The target is azurin from Luteimonas aestuarii.

Target sequence: MDADSRAADVAGCATILTSNDAMQFDADAIVIPASCASFTIHLTHVGTLPIGAMGHNVVIARAADMPAIVADGMAATPRHIKPGDTRVIAHTDMIGGGGSTSVTFDVALVREGGPYRFFCSFPGHLARMQGSLQVQ

Starting minibinder sequence: RLLREFTPTEKLIFSSMVAFIEYFHRKGEDEKGIEELRRLARENPEEAHVFLEVIRRFEEFRRKGGTDFDELHKDV

All structures and binding outcomes described here are computational predictions rather than measurements.

The first trial, Ile13Val, shortens a side chain in the binder's first helix that rests against the target's Leu49 and Ala53. With this mutation applied, binding is predicted to be enhanced, and the variant becomes the parent, the best design so far. Valine keeps the contact with Ala53 and gives up Leu49. The smaller residue may sit more comfortably in this setting, but the contacts alone do not explain the gain.

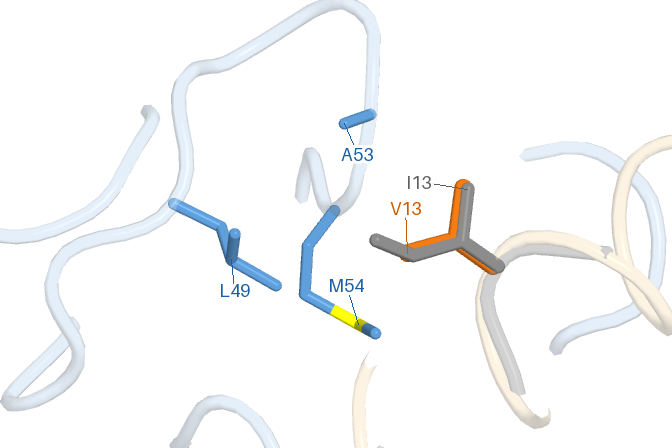
Ile13Val beside Leu49, Ala53 and Met54, with the old side chain in gray, the new one in orange and the target's residues in blue. Throughout, dashed lines are the polar contacts of just the one model drawn; the description keeps to bonds found in a majority of the models.

The next trial, Phe20Gln, replaces a first-helix ring that lies against the target's Pro123. What it produces in the model is much tighter binding, and it is carried forward. Glutamine still touches Pro123 and adds a hydrogen bond to the backbone of the target's Met74, while the binder's Glu36 comes into contact with Thr77 on azurin. The likely advantage is that the amide can satisfy a backbone polar group, which phenylalanine cannot do.

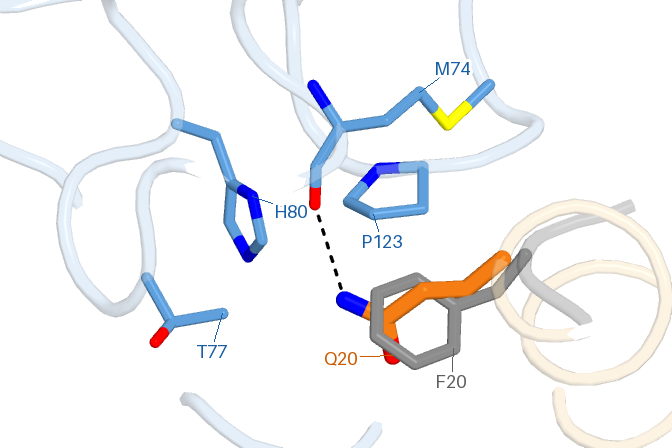
Phe20Gln with the target's Met74, Thr77, His80 and Pro123.

Thr9Ile alters a small polar residue of the first helix that contacts the target's Leu49. Computed affinity falls far below that of the parent, which is retained. Isoleucine keeps Leu49 and also reaches the target's Asp21 and Ala22, so broader contact is no guarantee of improvement. A nonpolar group next to the Asp21 carboxylate may be costly, although this could depend on how the surrounding residues seat the helix.

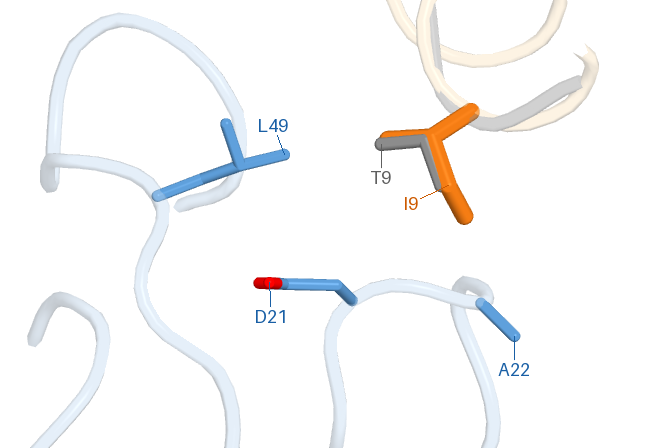
Thr9Ile with the target's Asp21, Ala22 and Leu49.

Leu12Met changes the first-helix residue that covers Ala22 and Met23 in a target loop. With methionine in place, predicted binding is greatly reduced, and leucine stays. The new side chain holds on to Met23 but loses Ala22. Both amino acids are hydrophobic, which suggests that the branched shape of leucine is what allows it to span this patch.

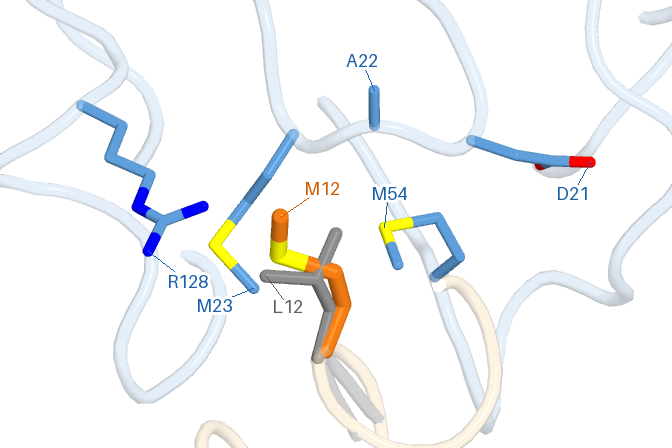
Leu12Met with the target's Ala22, Met23 and neighbouring residues.

Leu12Tyr/Val13Leu/Ser16Phe/Phe51His combines changes in the first and third helices. In the parent, Leu12 meets the target's Ala22 and Met23, Val13 and Phe51 both meet its Ala53, and Ser16 hydrogen-bonds to the backbone of its Pro123. The combination yields far weaker predicted binding and is set aside. No reliable bound arrangement emerges, so new contacts cannot be assigned. Enlarging several residues on the same helical face plausibly causes crowding, but no individual mutation can be blamed.

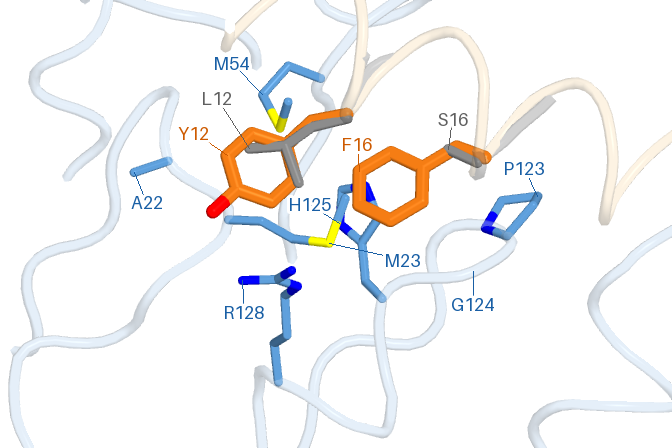
Ser16Phe and Leu12Tyr, laid onto the earlier design's pose, near the target's Ala22, Met23, Pro123 and Gly124.

Leu12Val places a shorter branched residue where leucine contacts the target's Ala22 and Met23. Modelled affinity decreases sharply, leaving the parent unchanged. Valine touches the target's Met23 and Met54 but, like methionine, misses Ala22. The shared loss suggests that this position needs the reach of leucine as well as its branching.

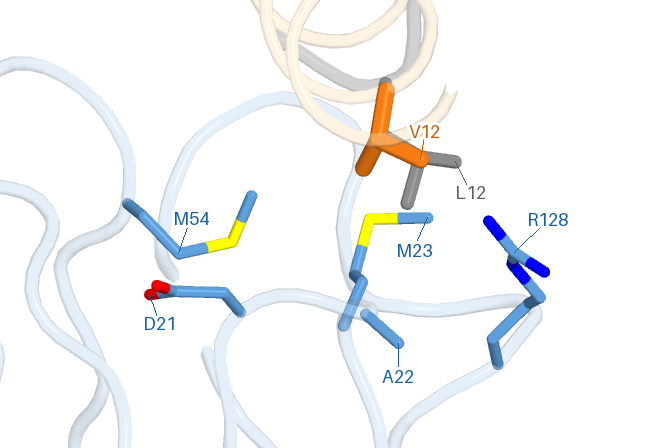
Leu12Val with the target's Ala22, Met23 and Met54.

Gln20Asn shortens the side chain that bonds to the target's Met74 backbone and lies against its Pro123. With this mutation, binding is expected to be reduced, so glutamine is kept. Asparagine preserves the Pro123 contact without the hydrogen bond. The amide is the same but sits one methylene closer to the helix, apparently too far from Met74.

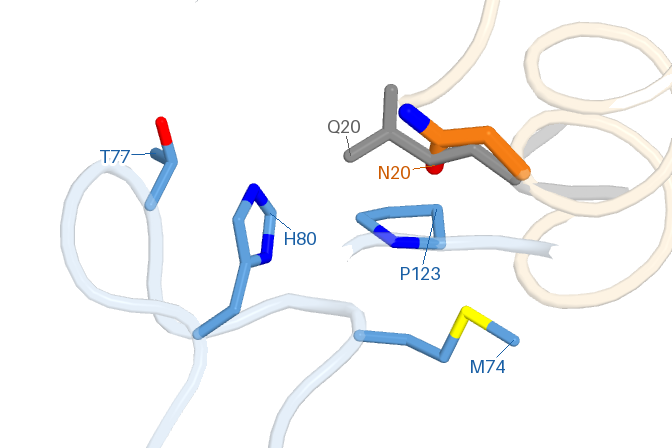
Gln20Asn with the target's Met74, Thr77, His80 and Pro123.

Thr9Arg introduces a long, positively charged side chain in place of the threonine beside the target's Leu49. The result is much weaker predicted binding, and the mutation is dropped. The model finds no dependable placement for this binder. Although the target's Asp21 is nearby and could in principle pair with arginine, the bulk and charge may be hard to accommodate next to Leu49.

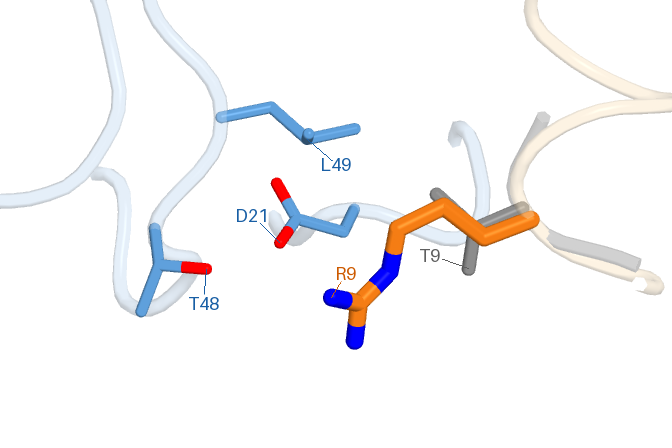
Thr9Arg with the target's Asp21, Thr48 and Leu49.

Ser16Tyr/Phe24Val/Leu40His/Glu47Leu involves all three binder helices. The original residues contact, respectively, the target's Pro123 backbone, Ala75, Gly52, and the Leu49 and Pro50 pair. Computed affinity is far lower than the parent's, and none of the changes is adopted. The bound position is too uncertain for contacts to be read. An aromatic ring again replaces the small Ser16 and may obstruct the Pro123 loop, though the accompanying mutations could equally be responsible.

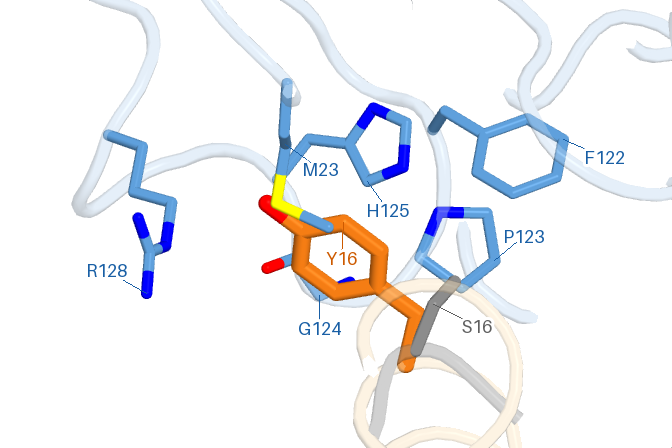
Ser16Tyr, laid onto the earlier design's pose, near the target's Phe122, Pro123, Gly124 and His125.

Thr9Ile/Val13Ile/Leu40Lys/Glu47Gln alters residues facing one stretch of azurin. In the parent, Thr9 touches the target's Leu49, Val13 its Ala53, Leu40 its Gly52, and Glu47 its Leu49 and Pro50. With these mutations applied, predicted binding is enhanced, and the variant becomes the new parent. Lys40 hydrogen-bonds to the Gly52 backbone, and Gln47 adds Ala53 to the contacts that glutamate made. Ile13 remains on Ala53, Ile9 rests on the target's Ala22, and the unchanged Leu12 gains the target's Arg128.

A lysine amine suits an accessible backbone carbonyl, and a neutral amide may lie more easily than a carboxylate on a nonpolar surface, but neither effect is isolated here. Notably, the set includes Thr9Ile, which was strongly unfavorable alone, and reverses the previously favorable Ile13Val. Ile9 now avoids the target's Asp21, consistent with its effect depending on context.

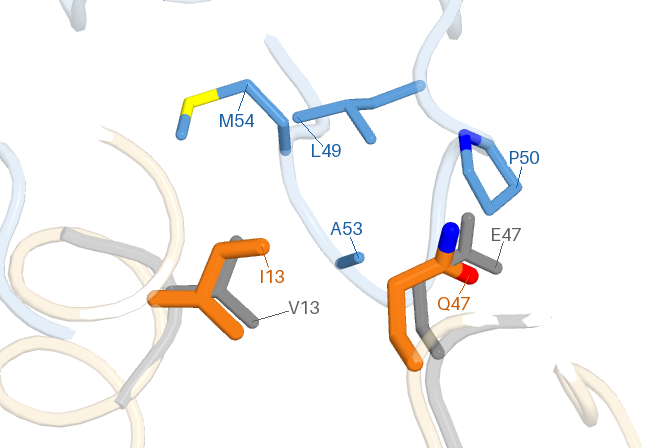
Glu47Gln and Val13Ile with the target's Leu49, Pro50, Ala53 and Met54.

Tyr23Trp enlarges a first-helix ring that contacts the target's Met74. What it produces is essentially unaltered predicted binding, so the parent stands. Tryptophan keeps Met74, adds the target's Ala71 and Ala75, and hydrogen-bonds to the Ala71 backbone. The position evidently has room for a larger ring, but the contacts do not explain why the added interactions bring no benefit.

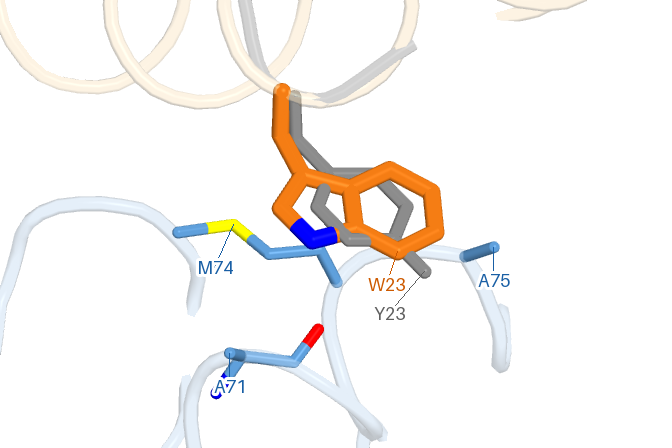
Tyr23Trp with the target's Ala71, Met74 and Ala75.

Arg39Glu reverses the charge of a second-helix residue that only grazes the target's Thr77. Modelled affinity roughly matches that of the parent, and arginine is retained. Glutamate makes no persistent contact with azurin. Tolerance of opposite charges suggests that this position is peripheral to the interface.

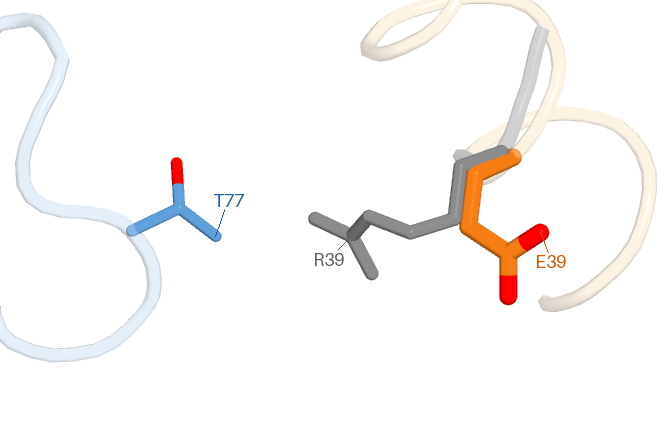
Arg39Glu near the target's Thr77.

Ser16Ala removes the hydroxyl that bonds to the backbone of the target's Pro123. With alanine in place, binding is presumably maintained, and the parent is not replaced. Alanine settles against the target's Gly124, while the binder's Arg39 forms a hydrogen bond to Thr77 on azurin. The serine bond therefore seems dispensable or readily compensated, and a small side chain may be all that is needed here.

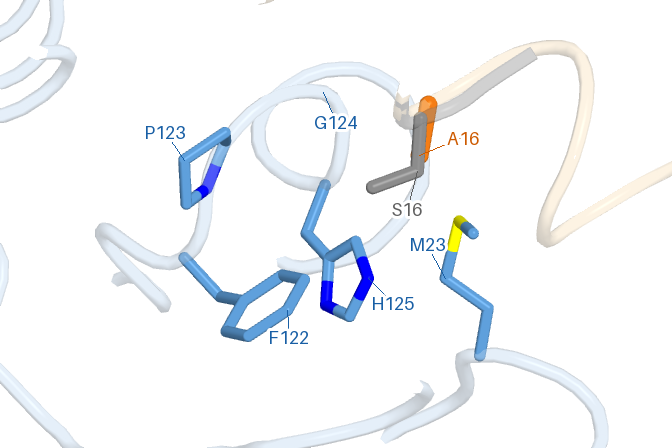
Ser16Ala with the target's Pro123, Gly124 and neighbouring residues.

Glu36Thr shortens a second-helix residue that both touches and hydrogen-bonds to the target's Thr77. The prediction is for about the same binding, and glutamate stays. Threonine has no lasting contact with the target. The lost interaction probably contributes little, as is common for polar pairs that can bond to water instead.

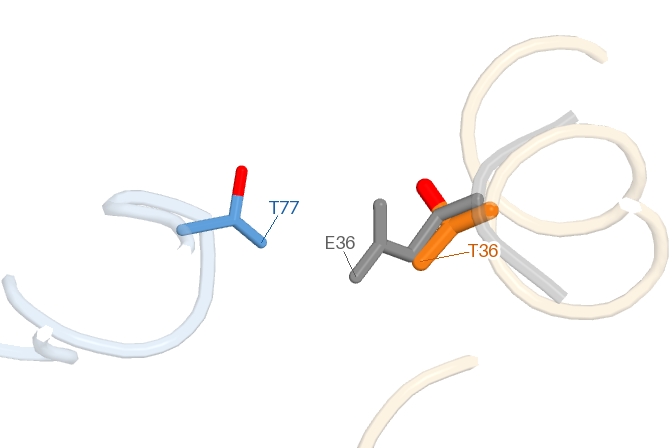
Glu36Thr near the target's Thr77.

Leu12Lys/Ser16Thr/Ala19Gly/Asn44Met changes the first helix and the loop before the third. In the parent, Leu12 contacts the target's Ala22, Met23 and Arg128, Ser16 bonds to its Pro123 backbone, Ala19 brushes its Met74 and Gly124, and Asn44 rests on its Pro50. Computed affinity drops steeply, and the variant is discarded. No convincing complex is obtained. Lysine would bring positive charge to a largely nonpolar patch beside the target's Arg128, and glycine could loosen the helix, but these possibilities cannot be separated from the other changes.

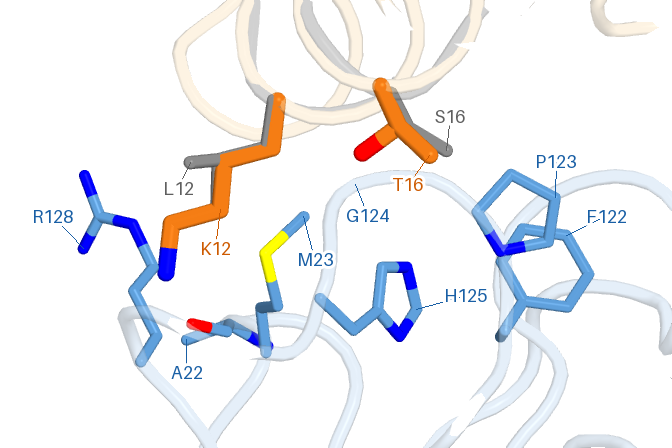
Leu12Lys and Ser16Thr, laid onto the earlier design's pose, near the target's Ala22, Met23, Pro123 and Arg128.

Phe24Leu exchanges the first-helix ring lying on the target's Ala75 for an aliphatic side chain. With this mutation, predicted binding is about maintained, and the parent is kept. Leucine hardly reaches Ala75, but the binder's Tyr23 now contacts the target's Ala71 and hydrogen-bonds to its backbone. That adjustment may offset the loss, or the Ala75 contact may simply matter little.

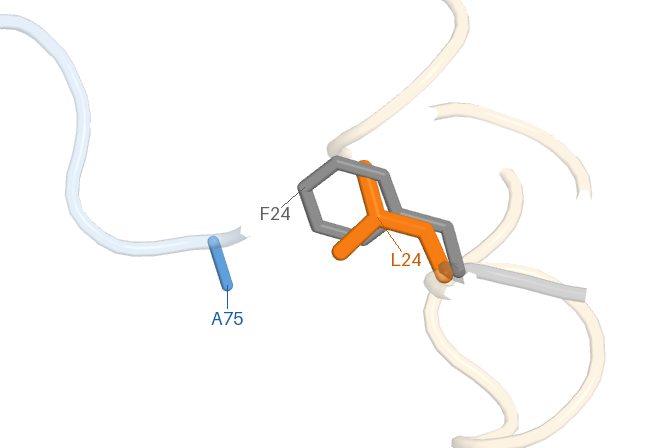
Phe24Leu near the target's Ala75.

Gln20Trp puts a large ring in place of the amide that bonds to the target's Met74 backbone and touches its Pro123. What results in the model is comparable binding, so glutamine remains. Tryptophan preserves both interactions and also lies against the target's Met74 and His80. Elsewhere, the binder's Ser16 loses its bond to Pro123, and Glu36 disengages from the target's Thr77. Glutamine and tryptophan both reach the Met74 backbone with a donor, whereas phenylalanine and asparagine form no such bond, so this interaction appears to matter more than side-chain bulk.

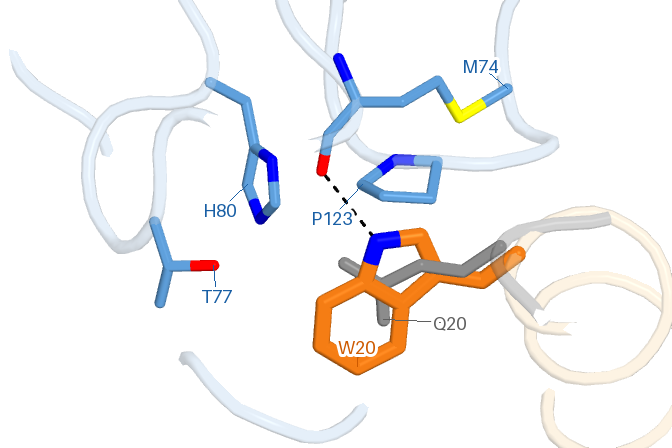
Gln20Trp with the target's Met74, Thr77, His80 and Pro123.

Met17Leu/Tyr23Ile/Lys40Val/Gln47Glu again spans all three helices. In the parent, Met17 contacts the target's Phe122, Tyr23 its Met74, Lys40 its Gly52 backbone, and Gln47 its Leu49, Pro50 and Ala53. Predicted affinity is far below the parent's, and the set is not adopted. Leu17 fails to hold Phe122, Val40 touches Gly52 without a hydrogen bond, and Glu47 loses Ala53, although Ile23 keeps Met74. The binder's Ile9 also leaves the target's Ala22, and Glu36 loses its bond to Thr77. These losses probably act together, and their individual weights are unknown.

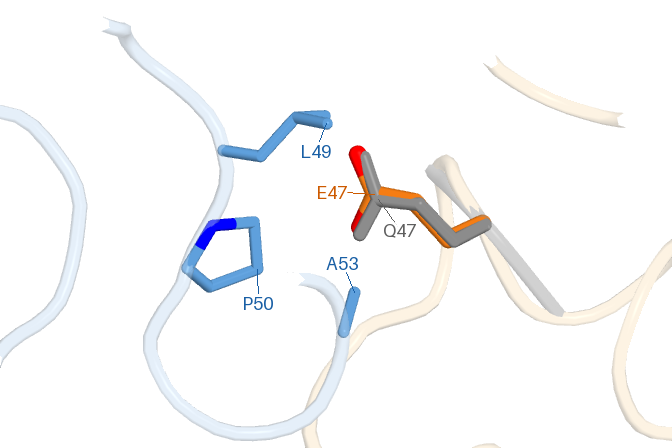
Gln47Glu with the target's Leu49, Pro50 and Ala53.

The best design overall is the parent established by Thr9Ile/Val13Ile/Leu40Lys/Glu47Gln. With Ile13 restored, it differs from the starting binder by Thr9Ile/Phe20Gln/Leu40Lys/Glu47Gln. Its predicted binding is far better than at the start, and its interface is modelled with confidence.

Final minibinder sequence: RLLREFTPIEKLIFSSMVAQIEYFHRKGEDEKGIEELRRKARENPEQAHVFLEVIRRFEEFRRKGGTDFDELHKDV

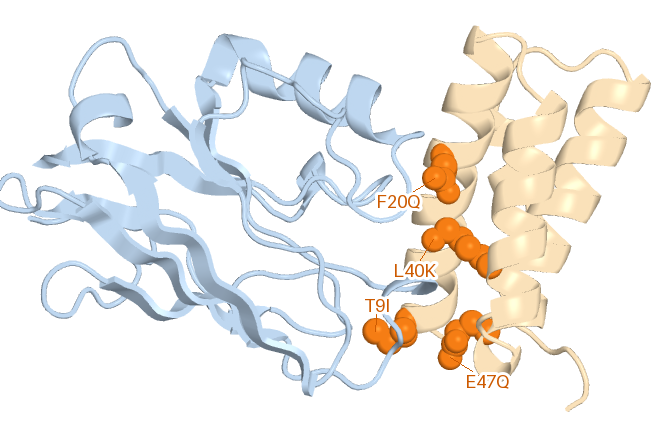
The whole final complex, with azurin in pale blue, the binder in pale orange and the side chains that differ from the start as orange spheres.

The predictions favor a binder that fits azurin's nonpolar loop surface closely and offers hydrogen-bond donors to its backbone. The clearest preferences lie in the binder's first helix: leucine at position 12, covering the target's Ala22 and Met23, and a donor at position 20 long enough to reach its Met74 backbone, either glutamine or tryptophan. Position 16 accepts serine or alanine against the target's Pro123 loop. Around the target's Leu49 to Ala53, the favored binder residues are Lys40 and Gln47 together with Ile9 and Ile13, supported only as a set. The binder's Met17 on Phe122 and Phe51 on Ala53 are reasonable to keep, though neither is tested alone. Binder positions 23, 24, 36 and 39 each tolerate the single substitution tried, without predicted gain.

The predictions disfavor replacing the binder's Leu12, shortening Gln20, and introducing arginine or an unaccompanied isoleucine at position 9. Aromatic residues at position 16 also warrant caution, although they appear only in combinations. Additional contacts do not in themselves improve predicted binding to this target, which appears to depend more on the shape and reach of a few well-placed side chains.